# Editing a nanobody against UTP--glucose-1-phosphate uridylyltransferase

The target was UTP--glucose-1-phosphate uridylyltransferase from Pentapetalae, possibly a single domain of it.

Target sequence: MINLGSEFEKISDFLSRFRSIPSIIELDSLTVRGDVWFGENITLKGRVSIAAKPGMKLEIPDGVVIENKDISEAVDM

Starting nanobody, numbered sequentially along the chain: QVQLQESGGGLVQAGGSLRLSCAASGSISSINAVGWYRQAPGKQREFVAISILGSTNYAGSVKGRFTISRDNAKNTVYLQMNSLEPEDTAVYYCNVGYDSREYWGQGTQVTVSA

A model of the two together, with the target as the first chain:
Amino acid sequence: MINLGSEFEKISDFLSRFRSIPSIIELDSLTVRGDVWFGENITLKGRVSIAAKPGMKLEIPDGVVIENKDISEAVDM
Amino acid sequence: QVQLQESGGGLVQAGGSLRLSCAASGSISSINAVGWYRQAPGKQREFVAISILGSTNYAGSVKGRFTISRDNAKNTVYLQMNSLEPEDTAVYYCNVGYDSREYWGQGTQVTVSA
């Protein structure tokens, strides 16, 4: 199950904020909130929650694998 | 190349229902994002509903009344509109993200009379 926030109300915003479609083959759930930008070749597994802090931009680096994590800033990765 | 054709608009009384269709032409094996937008005369185009990777979101003014859906076998996107109100009167446009490109339909008029 994937739940995206209001930052994805335009398809152009989806296309710009996801440089490529992440691998979600092993994903159980994803929640995205706030100003989050995804790089290329990202893999998401299990239960993932990504929430940018208010007023901050959170960039998910190319090639990362996120598995069963709650991410709110770069150090969480 | 992808072309989109909306249909299903028309005149309906308040409280009524309509289902809009947006048929995509061409070979489409994976559409990752579909959306519906509307533009009333003299106003800016506004967000109505979007589905990205199976996630759905709706404008607050239509939540609970409108439902976005898709029939992959027919390459068609739908917007079911229930409990229609005069303020829903607008030209409705479908929007599809495919192959890293964005495509827009021509629009279909929906008119809701009091």

All structures and binding effects described here are computed predictions, not experimental measurements.

## Mutant 1: V96M/S100R

The CDR3 edits V96M/S100R were computed to be favorable relative to the starting design. S100 had only grazed target L15, whereas R100 hydrogen-bonded to the backbone of target L15 and F18 and lay against R19. M96, like the valine before it, scarcely reached target I11. Arginine's long reach and hydrogen-bond donors offer a plausible explanation, although neither edit was tested alone. This mutant became the running best.

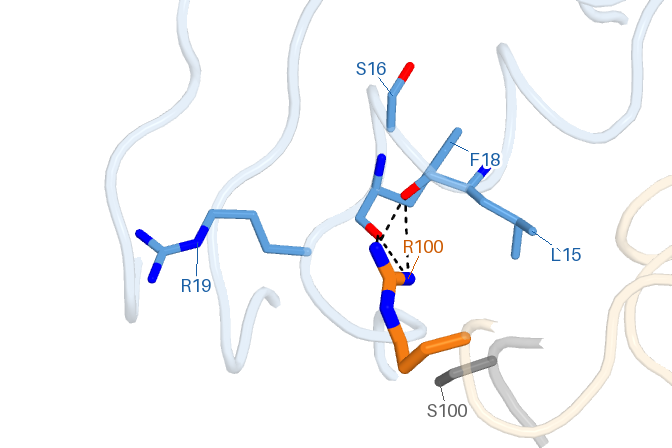
S100R is shown beside target L15, S16, F18 and R19, with the old side chain in gray, the new one in orange and target residues in blue. These views use one predicted model apiece and draw its polar contacts as dashes; the text follows the consensus of the predictions, so the two can differ.

## Mutant 2: I52K

I52K, in CDR2, was predicted to be very harmful and was discarded. I52 had rested against a hydrophobic patch formed by target L4, F8 and F14, and with lysine the complex could not be modelled reliably. Burying a charge among these nonpolar side chains would probably be costly.

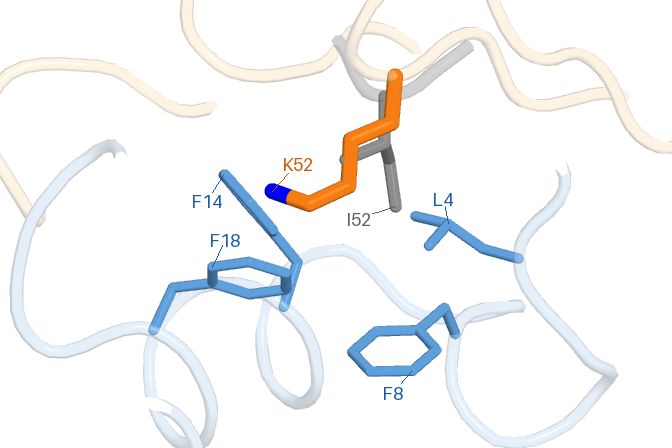
I52K is shown near target L4, F8, F14 and F18, with the mutant laid onto the earlier design's pose.

## Mutant 3: S55I

Another CDR2 edit, S55I, was computed to be strongly unfavorable and was not kept. The serine had nestled against target strand residues I2 and L4, hydrogen-bonding to their backbone. The isoleucine mutant had no dependable binding arrangement, perhaps because a bulky, branched side chain could not sit so close to the strand.

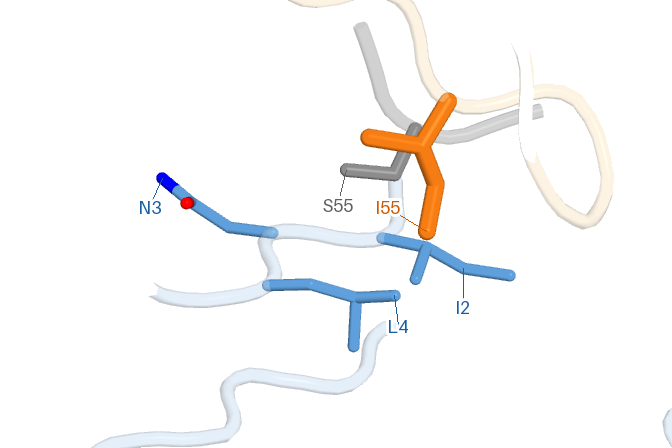
S55I is shown with target I2, N3 and L4.

## Mutant 4: G97A

G97A, in CDR3, was predicted to be helpful. Glycine had made only glancing contact with target I11, but the methyl group of alanine met F14 and L15 on the target helix. Binder E102 also gained contact with target I11, while binder A33 lost it, and binder S55 let go of target L4. Filling a small hydrophobic gap, and perhaps stiffening the loop, apparently outweighed those losses. A97 joined the running best.

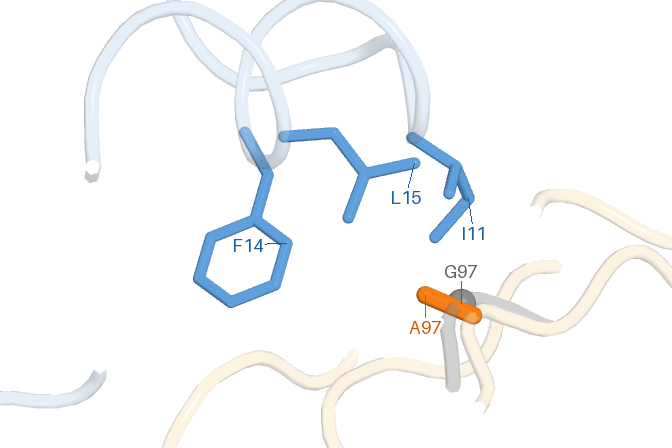
G97A is shown with target I11, F14 and L15.

## Mutant 5: S55G/N95D

Together, S55G in CDR2 and N95D in CDR3 were computed to be favorable, and both were carried forward. S55 had leaned on target I2, which G55 merely brushed. D95 lay against target I11 just as asparagine had, and binder L53 lost contact with target I21. These contacts do not explain the gain. Glycine may have eased the CDR2 turn, but the added negative charge could also have mattered.

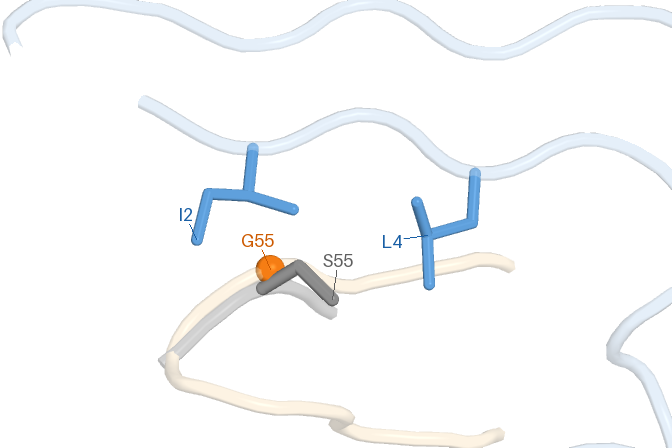
S55G is shown with target I2 and L4.

## Mutant 6: N57F

The CDR2 edit N57F was predicted to be severely harmful, leaving the running best unchanged. Asparagine had sat at the edge of the interface, lightly touching target G5, S6 and E9. No trustworthy complex emerged with phenylalanine, whose large nonpolar ring may have been ill suited to this polar stretch of the target.

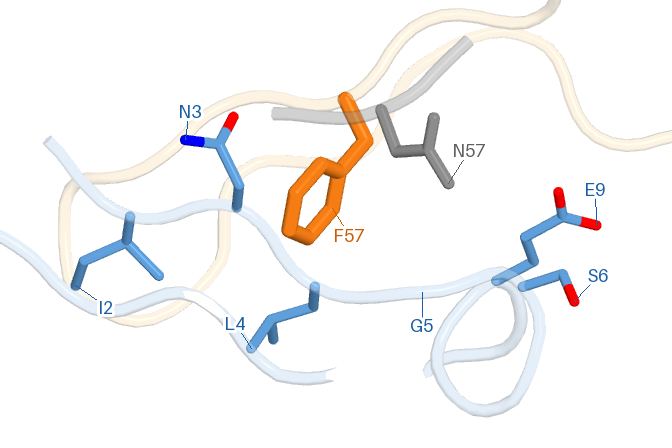
N57F is shown with target I2, N3, L4, G5, S6 and E9.

## Mutant 7: D99S

D99S, in CDR3, was predicted to be harmless but no improvement, so D99 stayed. Neither aspartate nor serine made lasting contact with the target, which probably explains why removing the charge mattered so little.

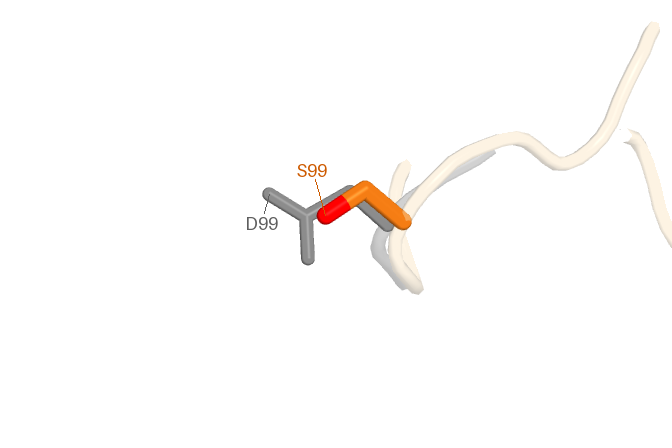
D99S is shown with no target residue close enough to be drawn.

## Mutant 8: G55D/D95L

The pair G55D/D95L was computed to be highly unfavorable and was dropped. In the running best, G55 skimmed target I2 and D95 lay against target I11, but the mutant could not be placed on the target with any certainty. Aspartate may have crowded the target strand, or leucine may have fitted poorly where small polar residues had served. The two effects could not be separated.

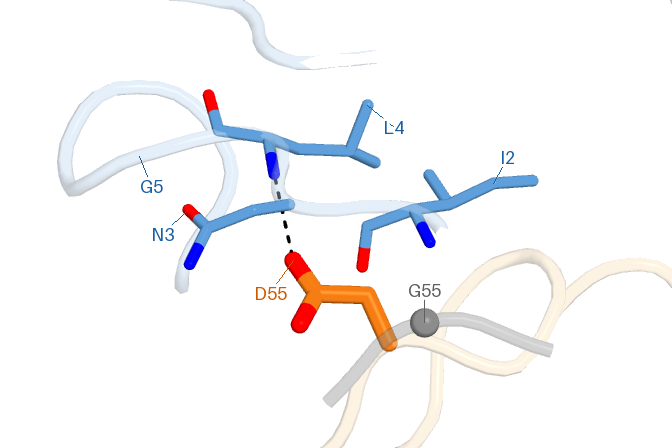
G55D is shown with target I2, N3, L4 and G5.

## Mutant 9: A33S

In CDR1, A33S was computed to be unfavorable, and alanine was retained. Serine still touched target F14, as alanine had, but binder N32 and A97 both lost contact with that ring. A hydroxyl group probably suited this nonpolar spot less well and disturbed the surrounding fit.

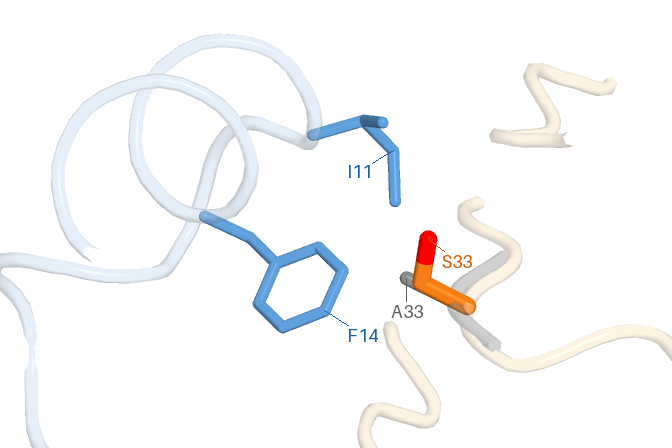
A33S is shown with target I11 and F14.

## Mutant 10: I50N/E102N

Combining I50N in CDR2 with E102N in CDR3 was predicted to be very harmful, and neither edit was kept. I50 had lain across target E9, K10 and I11, whereas N50 hydrogen-bonded to the backbone of target F8 and E9. E102 had rested on target I11, but N102 only grazed I11, S12 and L15. Binder A33 and I52 gained contact with target I11, and binder A97 lost target F14. The new hydrogen bonds may have been poor compensation for lost nonpolar contact, though either edit could have been responsible.

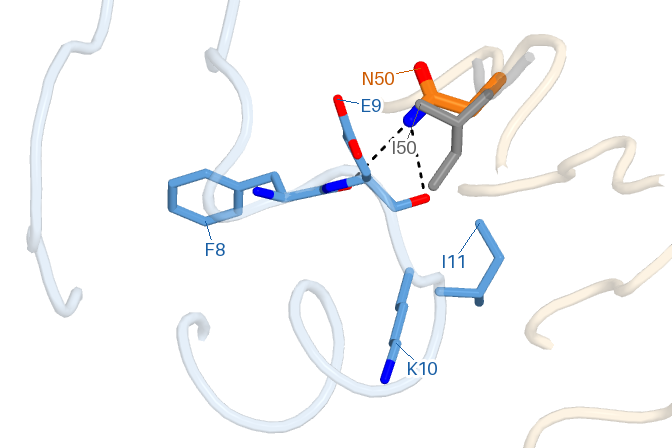
I50N is shown with target F8, E9, K10 and I11.

## Mutant 11: L53M

The CDR2 edit L53M was computed to be essentially neutral, so leucine remained. L53 had contacted target F14 and P22, while M53 contacted F18 and P22, and binder I50 slipped away from target K10. Exchanging one aromatic partner for another seemed an even trade for these similarly sized hydrophobic residues.

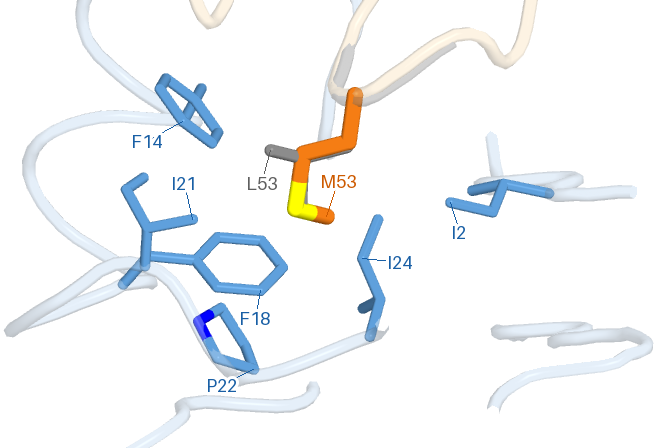
L53M is shown with target I2, F14, F18, I21, P22 and I24.

## Mutant 12: I52L

I52L was predicted to be markedly harmful and was rejected. Leucine touched target L4 and F14 just as isoleucine had, and binder L53 gained target F18. However, binder I50 lost its nonpolar contact with target K10, as did A97 with target F14 and R100 with target L15. Moving the branch point of the side chain may have shifted the whole binder, suggesting that shape mattered here as well as hydrophobicity.

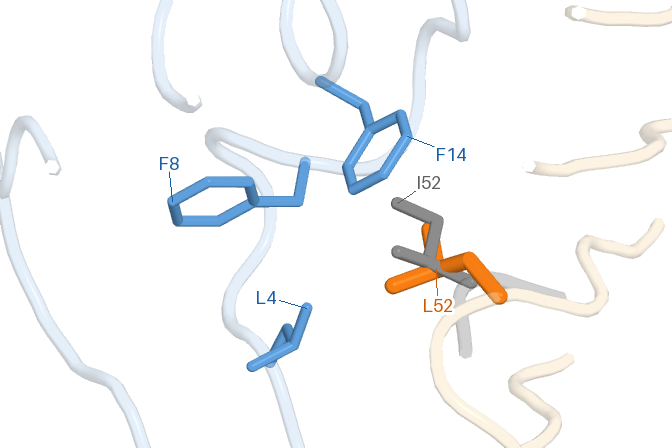
I52L is shown with target L4, F8 and F14.

## Mutant 13: V34T

V34T, in CDR1, was computed to be favorable and entered the running best. Valine and threonine, which are similar in shape, both made only marginal contact with target I11. Elsewhere, binder A33 regained target I11 and binder L53 reached target F18. Binder N32 and A97 lost target F14, and framework residue Y37 lost its hydrogen bond to the backbone of target I11. This mixed exchange gives no clear reason for the gain, which may have been indirect.

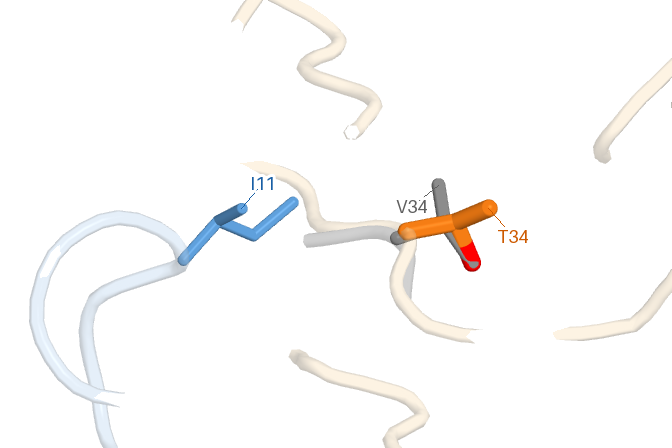
V34T is shown with target I11.

## Mutant 14: E102W

The CDR3 edit E102W was predicted to be severely harmful, and glutamate was kept. E102 had lain against target I11, presumably through the nonpolar part of its side chain. With tryptophan, no credible complex was obtained. The rigid ring may have been too large, or the negative charge may have been needed.

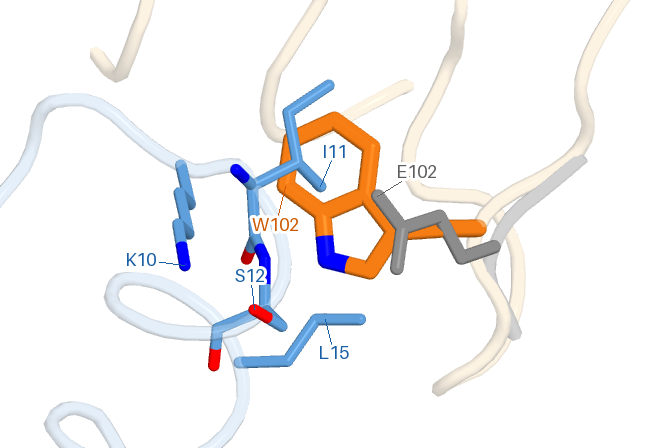
E102W is shown near target K10, I11, S12 and L15, with the mutant laid onto the earlier design's pose.

## Mutant 15: G55L/T56P

The adjacent CDR2 edits G55L/T56P were computed to be strongly unfavorable and were set aside. G55 and T56 had each just reached target I2, and the mutant's position on the target was left uncertain. Leucine adds bulk beside the target strand, while proline restricts the backbone and removes an amide hydrogen. Either might have distorted the loop.

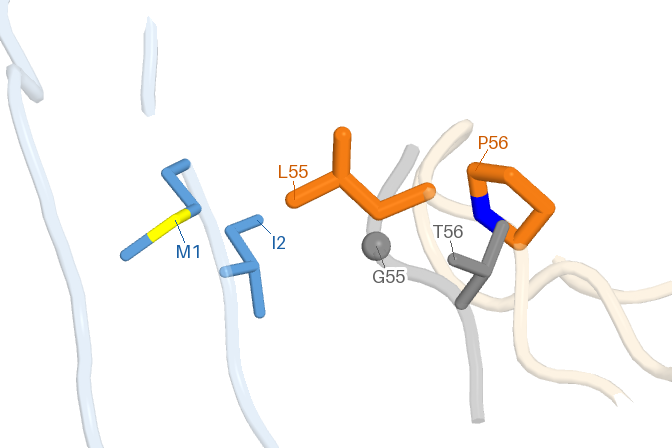
G55L/T56P is shown with target M1 and I2.

## Mutant 16: G55S/E102N

G55S/E102N was predicted to be very harmful, so the running best stood. Serine restored closer contact with target I2, N102 touched target I11 as glutamate had, and binder I52 gained target F8. The contacts therefore do not account for the decline. E102N had also appeared in mutant 10, which casts suspicion on the loss of glutamate, but serine may have contributed by reversing an edit from mutant 5.

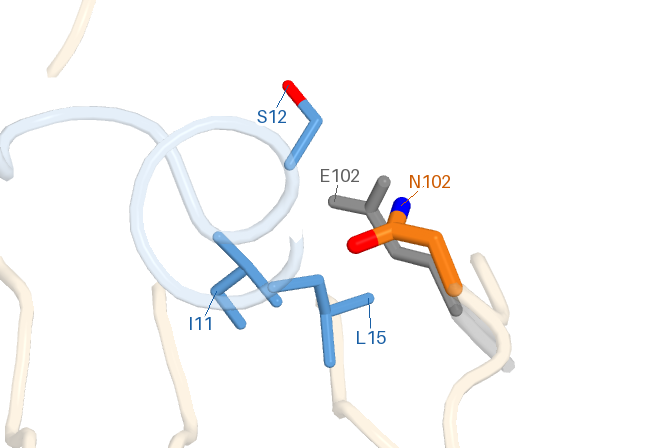
E102N is shown with target I11, S12 and L15.

## Mutant 17: I52Y

I52Y was computed to be highly unfavorable and was not adopted. Tyrosine kept isoleucine's contacts with target L4 and F14, reached I2 and hydrogen-bonded to the L4 backbone. Binder Y37 regained its hydrogen bond to target I11, and binder L53 exchanged target P22 for I21. Meanwhile, binder A33 lost target I11 and binder I50 lost target K10. As with leucine, a differently shaped side chain seems to have unsettled the rest of the interface.

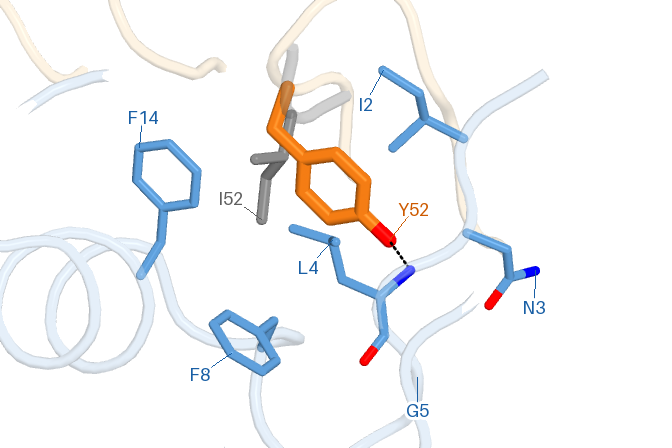
I52Y is shown with target I2, N3, L4, G5, F8 and F14.

## Mutant 18: I50S/R100K

The pair I50S/R100K was predicted to be greatly harmful and was discarded. S50 replaced isoleucine's contact across target E9, K10 and I11 with a hydrogen bond to the E9 backbone. K100 bonded to the backbone of target R19, giving up arginine's hold on target L15 and F18. Binder N32 regained target F14. Both edits removed nonpolar contact, and either or both could explain the result.

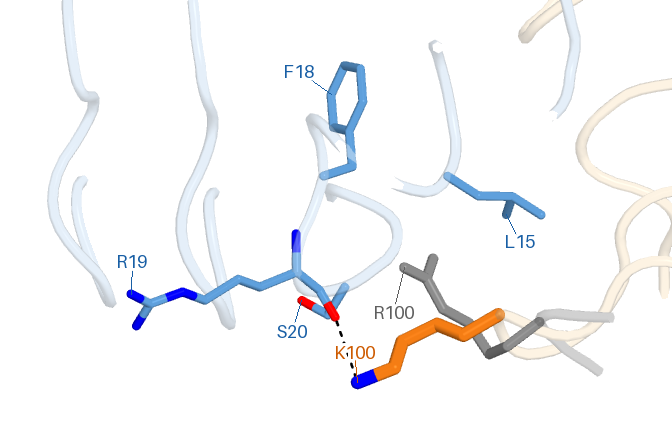
R100K is shown with target L15, F18, R19 and S20.

## The final design

The best design overall was mutant 13, carrying V34T/S55G/N95D/V96M/G97A/S100R. It was computed to be far more favorable than the start, and its interface was modelled with confidence.

Final sequence: QVQLQESGGGLVQAGGSLRLSCAASGSISSINATGWYRQAPGKQREFVAISILGGTNYAGSVKGRFTISRDNAKNTVYLQMNSLEPEDTAVYYCDMAYDRREYWGQGTQVTVSA

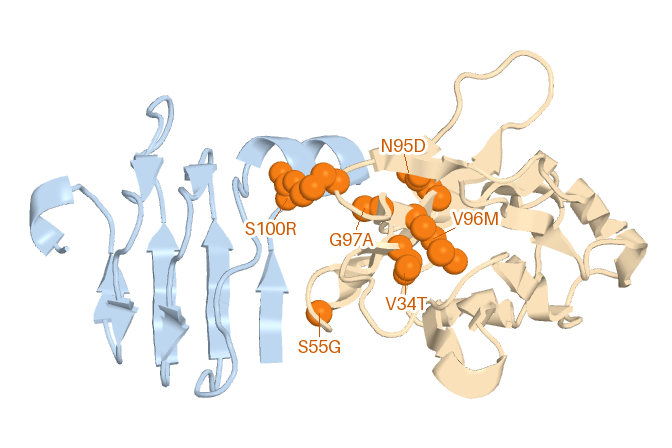
The whole final complex is shown with the target in pale blue, the binder in pale orange and side chains that differ from the start as orange spheres.

## What this target wants from a binder

The predictions favored a close hydrophobic fit around target L4, I11, F14 and L15. In the binder, this meant isoleucine at 52, alanine at 33 and 97, and probably isoleucine at 50. Position 53 accepted leucine or methionine against target F18 and P22.

Around this core, the favored design used binder R100 to hydrogen-bond to the backbone of target L15 and F18, with binder D95 and E102 against target I11. Framework residues Y37 and F47 held target E9, and binder N32 met target I21. It also carried G55, M96 and T34, although only the threonine's benefit was isolated among these.

The predictions argued against bulky residues at binder positions 55, 57 and 102, a hydroxyl at 33, and lysine, leucine or tyrosine at 52. Polar residues at 50 and asparagine at 102 also fared badly, though only in paired edits. Above all, the models favored preserving the fit of the whole interface over adding a local contact or hydrogen bond.